Biochemist: The target is serine O-acetyltransferase from Lactobacillaceae, possibly just one domain of it, and the binder is a 64-residue minibinder.

Target: MFILKETKDKIKADWYRYEEKDFSLLRVLFKVLIKTYISPSAVSFAFLFWLRLYQNKNLLLKVLSRYKLARFSLKYGVDISRNARIGKGAYFPHATVGLVLRGNVVIGKNLTCLHGVTIGNNGKTSHGYTRLGDNCFIGAGAKIFGNVSIGNNVTIGGGAVVVSDLPDGVTVVGVPARIVSHEITVKG

Starting binder: HKYIEKMKEYAEYLKSKGDEEAKEILEEIELMIFVLEKYPKLFTEEQIEIIYIFSKALFDEYLQ

Predicted complex (target, then binder):
Amino acid sequence: MFILKETKDKIKADWYRYEEKDFSLLRVLFKVLIKTYISPSAVSFAFLFWLRLYQNKNLLLKVLSRYKLARFSLKYGVDISRNARIGKGAYFPHATVGLVLRGNVVIGKNLTCLHGVTIGNNGKTSHGYTRLGDNCFIGAGAKIFGNVSIGNNVTIGGGAVVVSDLPDGVTVVGVPARIVSHEITVKG
Amino acid sequence: HKYIEKMKEYAEYLKSKGDEEAKEILEEIELMIFVLEKYPKLFTEEQIEIIYIFSKALFDEYLQ
Repeated sequence: MFILKETKDKIKADWYRYEEKDFSLLRVLFKVLIKTYISPSAVSFAFLFWLRLYQNKNLLLKVLSRYKLARFSLKYGVDISRNARIGKGAYFPHATVGLVLRGNVVIGKNLTCLHGVTIGNNGKTSHGYTRLGDNCFIGAGAKIFGNVSIGNNVTIGGGAVVVSDLPDGVTVVGVPARIVSHEITVKG
Repeated sequence: HKYIEKMKEYAEYLKSKGDEEAKEILEEIELMIFVLEKYPKLFTEEQIEIIYIFSKALFDEYLQ
């Protein structure tokens, strides 16, 4: 099994969040190397691309991607821990503007995350984890602080401040965030 | 171009092997070579080097 196969599968899943055209490594490289000059969505895809490569075992790709991530962070004002684990099919529609992911962060598949989002552990809990499940949506300017566990299919409203665990399938808003709805199937 | 010539060496080696893994990698490398040669003004030296590094990573993984 190719070491690049696992990374390629993640990049492919990300690709289909941004594009309808069939995946190919050439199209990905064109988007990452060329389209970033003219397309905000290409910027966030390129960030994901370099993050996926950094987490690959191939030494050449890891060294190249570490350099690209550092320069990318400086150029676009993004602050993401290289240990952040983001499941495949991630989508950042607004060029990772104002995005901060610090500490031990684990996020499931099919994330949609808007701009101005901060996810982080406080300094006293640096050994803990902030966890989000699959298919979560994080609205613009939302904050997720501390070692919280957020379930699958959660919608976090813009500007919400999440400081407590959230079960599957809820929508939360406000400061502090409070549940305002559940999935249709909650009560059967 | 020195990187394109190296990529062509990888492609020739993979053609000689013929297994399914070799065919998959060959397809990717040949498409990269084709685009780099057909549209040379679209790519900076750094971008050509990046494309070469990807080709090398694919090739090295096949050899393992």

What is the site like?

Structural biologist: It is mostly helical, taking in the target's N-terminus, the stretch from Ser24 to Tyr37, and residues between Phe49 and Lys68. All the structures and binding outcomes we discuss are computed, not measured. Each mutant is compared with the reference, the best binder so far.

Biochemist: What happens with Gln47→Asp, Phe54→Tyr and Glu61→Gln in the binder?

Structural biologist: The starting binder cannot be placed reliably, so its contacts are unknown. Predicted binding is weaker, and the start remains the reference. The mutant's placement is uncertain too, so contacts offer no explanation.

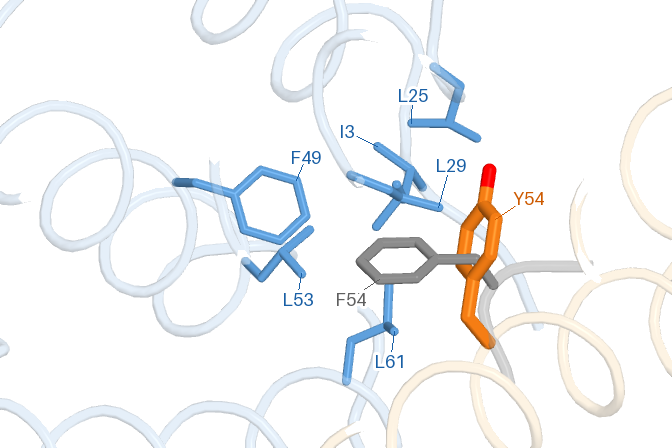
Binder Phe54→Tyr, with the old side chain gray, the new one orange, and target residues including Leu29, Phe49 and Leu53 blue. Each close-up shows one of several predicted models, with close polar atoms joined by dashes; the discussion ignores those that don't recur across predictions.

Biochemist: And Tyr62→Lys?

Structural biologist: Again there are no trustworthy contacts to begin from. The change is predicted to impair binding and is dropped. With no settled position for the mutant, I cannot say why.

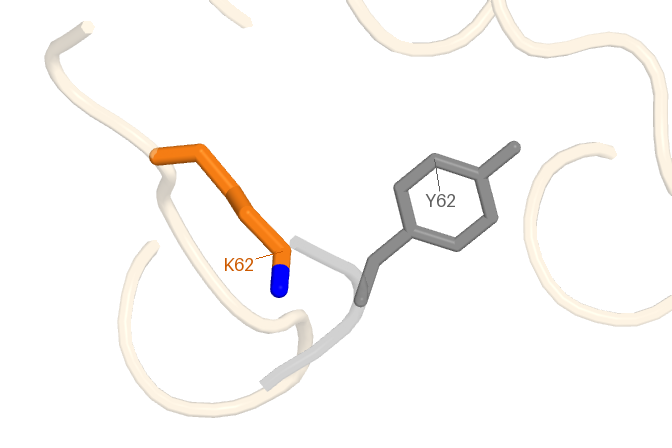
Binder Tyr62→Lys, with the old binder overlaid on the new pose and no target residue close enough to draw.

Biochemist: What about Ala57→Val?

Structural biologist: The alanine, in helix 3, has no known partners. Predicted binding is improved, making this the reference. The binder now has a credible position, with Val57 against target Asn58 and Leu61. The extra methyl groups may help seat the helix.

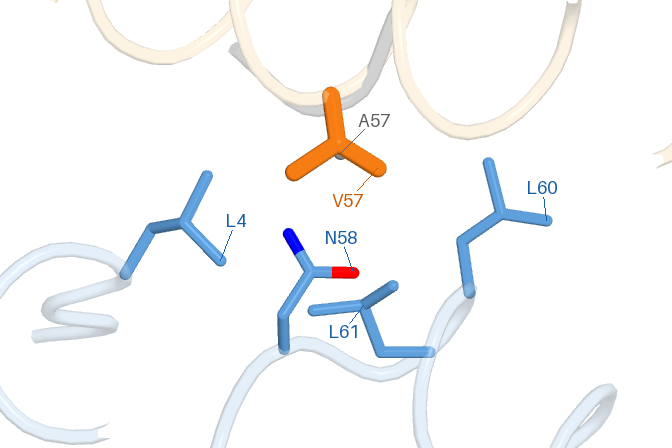
Binder Ala57→Val beside target Leu4, Asn58, Leu60 and Leu61.

Biochemist: How does Gln47→Lys fare?

Structural biologist: Gln47, in helix 3, rests on target Leu33 and hydrogen-bonds to its backbone. The modelled interface improves, and lysine is kept. It gives up the hydrogen bond but touches both target Leu33 and Ile34, probably using its long hydrocarbon stem while the charged tip stays solvated.

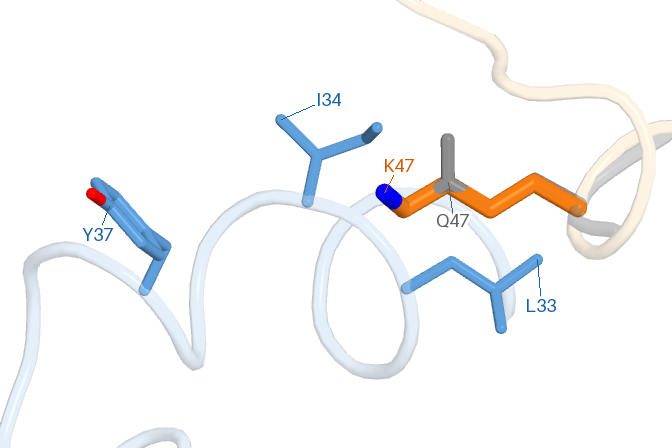
Binder Gln47→Lys near target Leu33, Ile34 and Tyr37.

Biochemist: What of Glu21→Lys with Ile50→Glu?

Structural biologist: Glu21, in helix 2, grazes target Met1, while Ile50, in helix 3, lies against target Leu33 and Leu64. Predicted binding is much weaker, so neither is kept. The binder loses its defined position. Putting a carboxylate between leucines is the likelier cause, though the changes are not separated.

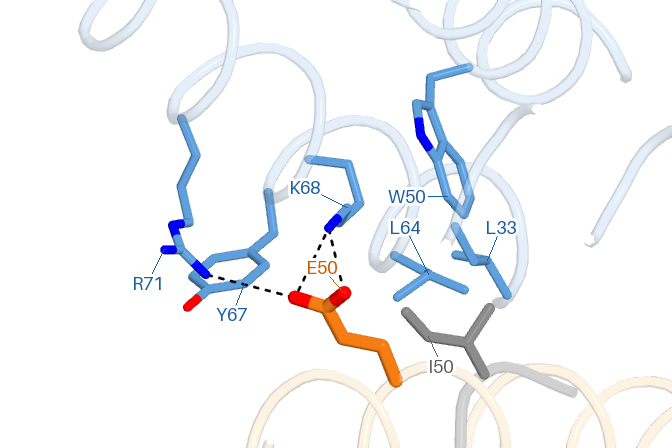
Binder Ile50→Glu among target Leu33, Trp50, Leu64 and Lys68.

Biochemist: And Glu61→Asp?

Structural biologist: Glu61, late in helix 3, hydrogen-bonds to the target backbone from Met1 through Leu4. Predicted binding is reduced, and glutamate stays. Of those bonds, aspartate keeps only the one to target Met1, and it loses contact with target Phe2. One methylene shorter, it probably lacks the reach.

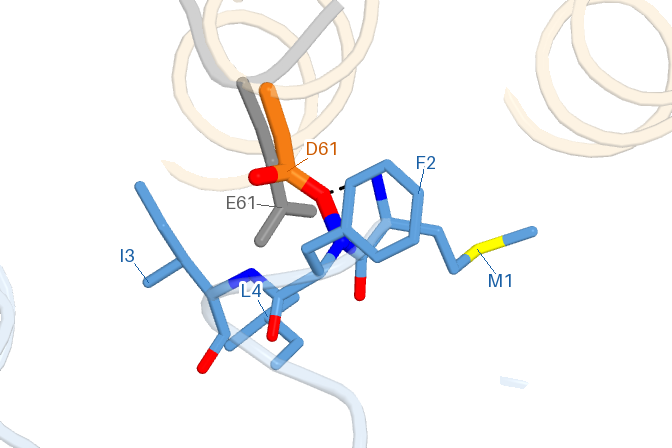
Binder Glu61→Asp beside target Met1, Phe2, Ile3 and Leu4.

Biochemist: Suppose we combine Val35→Phe, Glu49→Phe and Phe54→Ile?

Structural biologist: Val35, in helix 2, touches target Leu26. In helix 3, Glu49 has no lasting partner, and Phe54 meets target Leu29, Phe49, Leu53 and Leu61. Predicted binding is stronger, and all three carry forward.

Binder Phe35 still meets target Leu26, binder Phe49 stays off the interface, and Ile54 retains only target Leu29. Elsewhere, Ile50 gains target Trp50 and Met32 loses target Leu25. A smaller residue at 54 may let the helix settle differently, but no single change can take the credit.

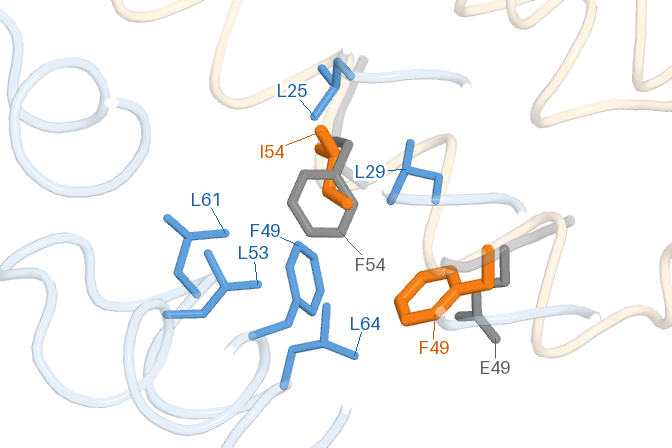
Binder Phe54→Ile and Glu49→Phe, with target Leu29, Phe49, Leu53 and Leu64.

Biochemist: What do Met32→Ile and Lys56→Tyr do?

Structural biologist: Met32, in helix 2, brushes target Leu26 and Leu29, and Lys56, in helix 3, leans on target Leu60. Predicted binding is essentially unchanged, so the reference stands. Ile32 sits against target Leu25 and Leu26, and Tyr56 keeps target Leu60. Binder Glu28, Leu31 and Ile51 gain contacts while Ile50 and Ile54 lose some, perhaps cancelling out.

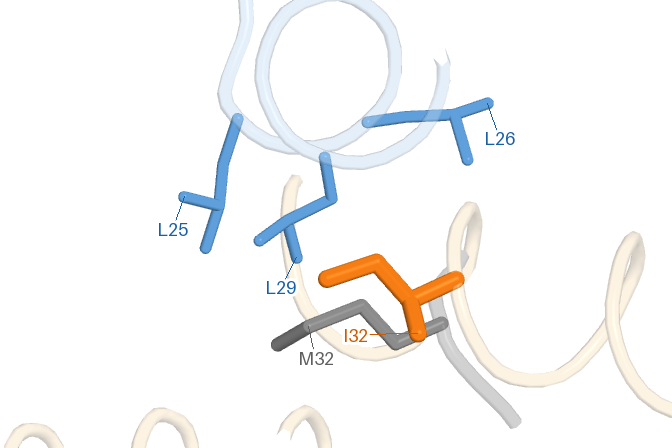
Binder Met32→Ile near target Leu25, Leu26 and Leu29.

Biochemist: And Lys47→Leu?

Structural biologist: Lys47 lies across target Leu33 and Ile34. The modelled interface deteriorates sharply, and lysine stays. The mutant cannot be placed with confidence. Hydrophobicity alone seems insufficient here; a long, flexible side chain with a polar end may suit the position better than a branched one.

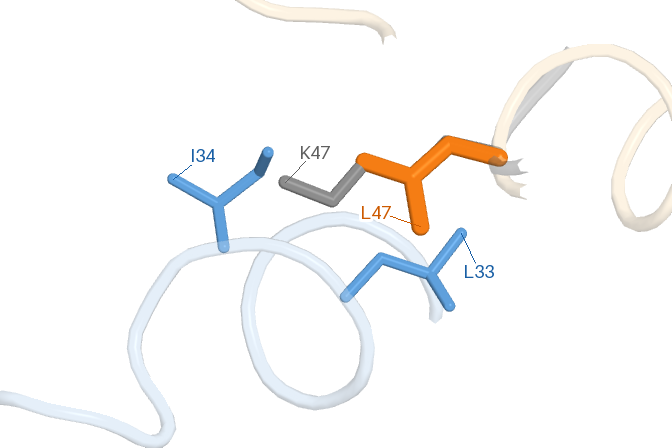
Binder Lys47→Leu beside target Leu33 and Ile34.

Biochemist: How about Glu28→Val, Lys47→Gln and Glu61→Thr?

Structural biologist: Glu28, in helix 2, touches target Leu25, and Lys47 covers target Leu33 and Ile34. Glu61 meets target Phe2 and Ile3, bonding to the latter's backbone. The set is predicted to be very harmful and is discarded. No dependable placement remains. Glutamine at 47 and a shorter residue at 61 each fare worse in earlier comparisons, so both may contribute.

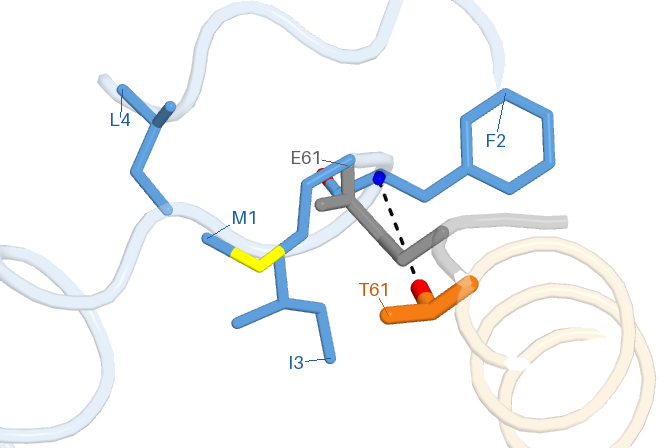
Binder Glu61→Thr with target Met1, Phe2, Ile3 and Leu4.

Biochemist: What does Val57→Ala do in this background?

Structural biologist: Val57 contacts target Asn58, Leu60 and Leu61. The reversal is predicted to be harmless, though without a gain the reference keeps valine. Alanine reaches only target Leu61. Perhaps the changes adopted since now hold the binder well enough that valine matters less.

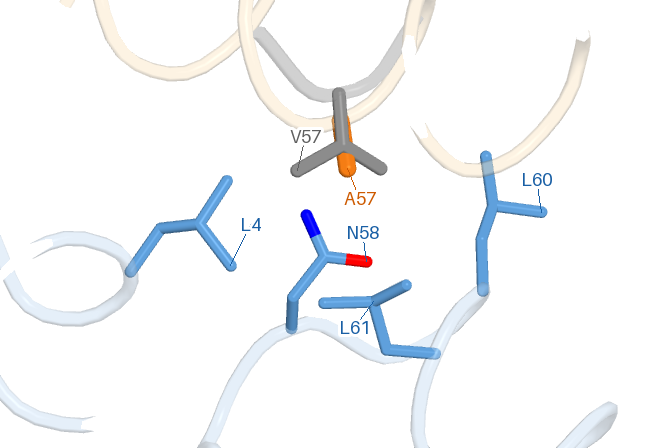
Binder Val57→Ala near target Leu4, Asn58, Leu60 and Leu61.

Biochemist: And Glu28→Leu, Glu46→Asp and Glu61→Tyr?

Structural biologist: Glu28 rests on target Leu25, Glu46 in helix 3 forms salt bridges with target Lys68 and Arg71, and Glu61 bonds to the backbone of target Ile3. Predicted binding is greatly reduced, so the glutamates remain. The binder's position becomes uncertain. Removing two carboxylates and shortening the reach of a third plausibly disrupts its polar anchoring.

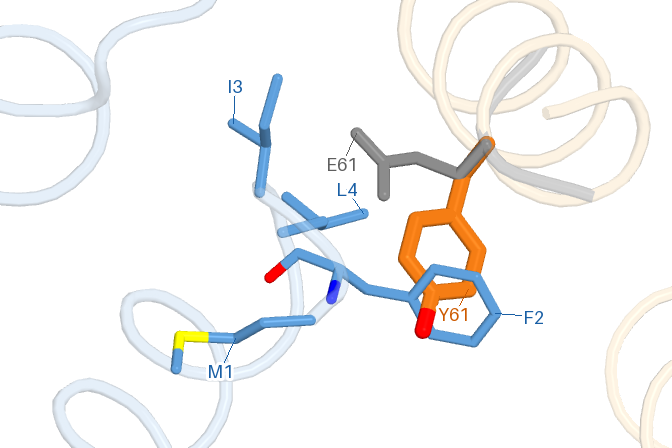
Binder Glu61→Tyr, overlaid on the earlier design's pose, beside target Met1 through Leu4.

Biochemist: What about Met32→Ile with Asp60→Glu?

Structural biologist: Met32 only skims target Leu26 and Leu29, and Asp60, in helix 3, has no persistent contact. The pair is predicted to improve binding and joins the reference. Ile32 fits against target Leu25 and Leu26, while Glu60 stays free. Binder Leu31, Phe35 and Ile51 gain target Leu26, Phe30 and Leu29 respectively, and Ile54 loses target Leu29. Closer nonpolar packing may help, but Ile32 brings no gain when paired with Tyr56, so I cannot credit it alone.

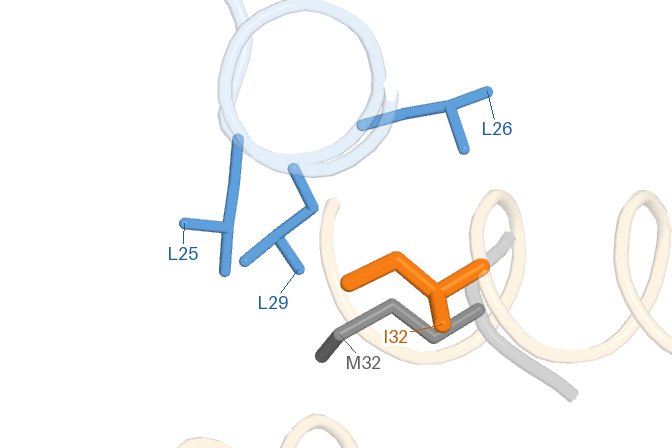
Binder Met32→Ile with target Leu25, Leu26 and Leu29.

Biochemist: And His1→Asn with Ser55→Val?

Structural biologist: Neither the binder's terminal His1 nor Ser55, in helix 3, steadily engages the target. Predicted binding is stronger, and both changes are kept. The new residues make no lasting contact either, so the interface does not explain the gain.

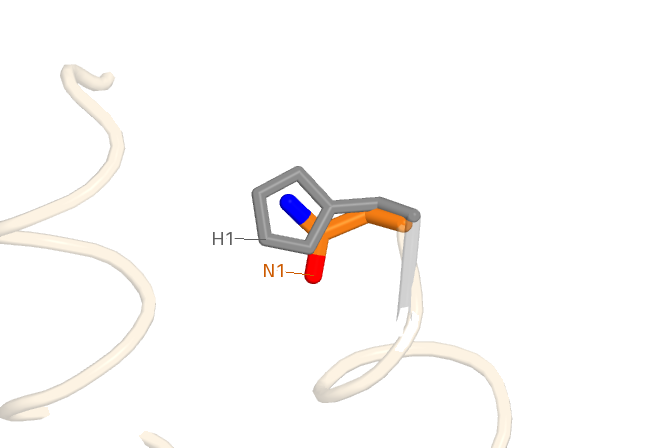
Binder His1→Asn, with no target residue near enough to show.

Biochemist: What comes of Ile54→Phe, Val57→Ala and Glu60→Asp?

Structural biologist: Ile54 touches target Phe49, Val57 meets target Asn58, Leu60 and Leu61, and Glu60 has no regular partner. The modelled interface deteriorates badly, and the reference holds. Phe54 adds target Leu25 and Leu53, and Glu61 gains target Phe2, while Ala57 keeps only target Leu61. Since alanine alone is tolerated earlier, I suspect the ring's bulk or the combination. Touching more residues need not mean fitting better.

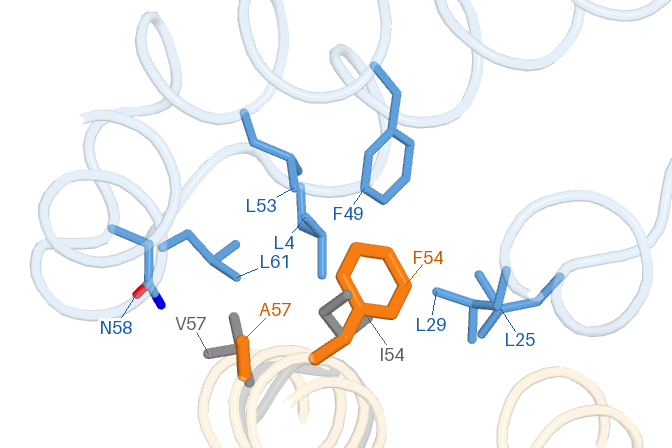
Binder Ile54→Phe and Val57→Ala among target Leu25, Phe49, Leu53, Asn58 and Leu61.

Biochemist: How do Phe34→Asp, Lys56→Tyr and Leu58→Ile fare?

Structural biologist: Phe34, in helix 2, makes no consistent contact. In helix 3, Lys56 now just grazes target Leu60, and Leu58 touches target Leu4. Together the changes are predicted to be helpful, giving a new reference. Tyr56 lies against target Leu60, Ile58 keeps target Leu4, and Asp34 remains unengaged. The ring may cover the leucine better, although the earlier mutant containing it shows no gain.

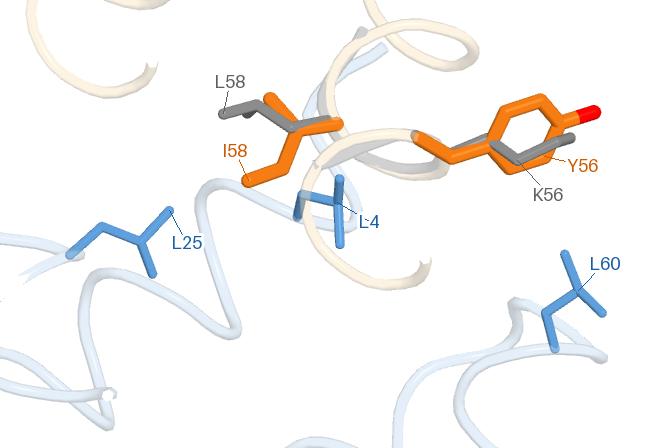
Binder Leu58→Ile and Lys56→Tyr with target Leu4, Leu25 and Leu60.

Biochemist: And Lys47→Tyr with Tyr62→Phe?

Structural biologist: Lys47 still spans target Leu33 and Ile34, while Tyr62, near the end of helix 3, has no stable partner. Predicted binding is reduced, so both changes are dropped. Tyr47 keeps those contacts and hydrogen-bonds to target Tyr37, and Phe62 stays free. Despite some new contacts elsewhere, Glu28 loses the salt bridge it makes to target Lys8 in the reference, and Ile58 trades target Leu4 for Ile3. The binder may shift at a cost the new bond cannot repay.

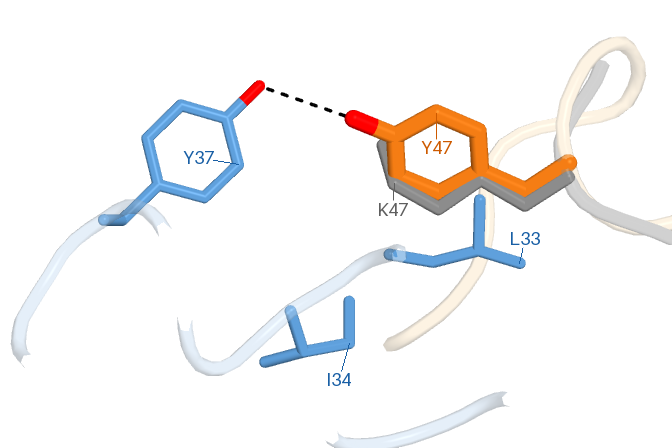
Binder Lys47→Tyr beside target Leu33, Ile34 and Tyr37.

Biochemist: What about Glu28→Lys, Ile53→Phe and Ile54→Tyr?

Structural biologist: Glu28 pairs with target Lys8 and bonds to the backbone of target Leu25. In helix 3, Ile53 brushes target Leu64 and Ile54 meets target Phe49. The set is predicted to impair binding severely and is not kept. No reliable placement survives. Repulsion from target Lys8 and crowding by the rings are both plausible.

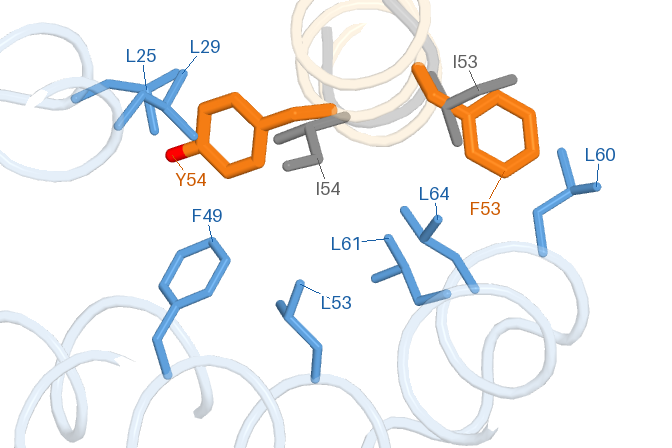
Binder Ile54→Tyr and Ile53→Phe, overlaid on the earlier design's pose, near target Leu29, Phe49, Leu53 and Leu64.

Biochemist: Which design is best overall?

Structural biologist: The reference that gains Asp34, Tyr56 and Ile58. Its predicted binding is far stronger than the start's, and its interface is modelled with confidence.

Final binder: NKYIEKMKEYAEYLKSKGDEEAKEILEEIELIIDFLEKYPKLFTEEKIFIIYIIVYVIFEEYLQ

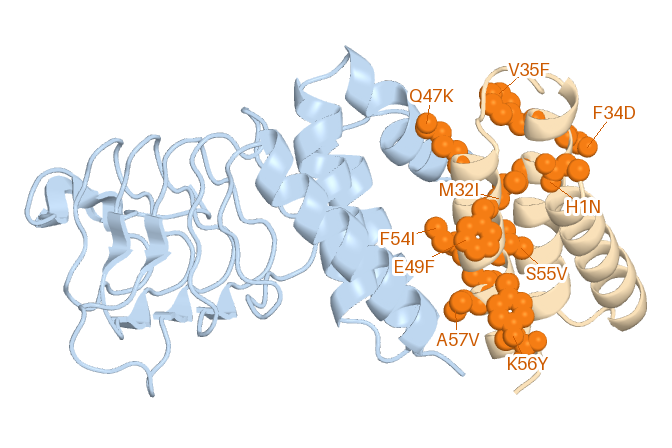
The final complex, with the target pale blue, the binder pale orange, and side chains that differ from the start as orange spheres.

Biochemist: So what does this target want from a binder?

Structural biologist: The predictions favor a nonpolar face built from two helices. On helix 2, Ile32 and Phe35 cover target Leu25, Leu26 and Phe30, and in the following loop Leu42 and Phe43 meet target Phe30 and Ile34. On helix 3, Ile50, Ile51 and Ile54 set branched aliphatic groups against target Leu29, Leu33, Phe49 and Leu64. Tyr56, Val57 and Ile58 extend that face to target Leu4, Leu60 and Leu61.

Around it, the predictions favor long, charged side chains: Glu28 opposite target Lys8, Lys47 across target Leu33 and Ile34, and Glu61 by the target's N-terminus, where it ends up resting on target Leu4. They argue against shortening Glu61 or putting leucine at binder position 47. Less certainly, because those changes come in groups, they also disfavor replacing Glu28, a charge at 50, and aromatic rings at 47 or 54.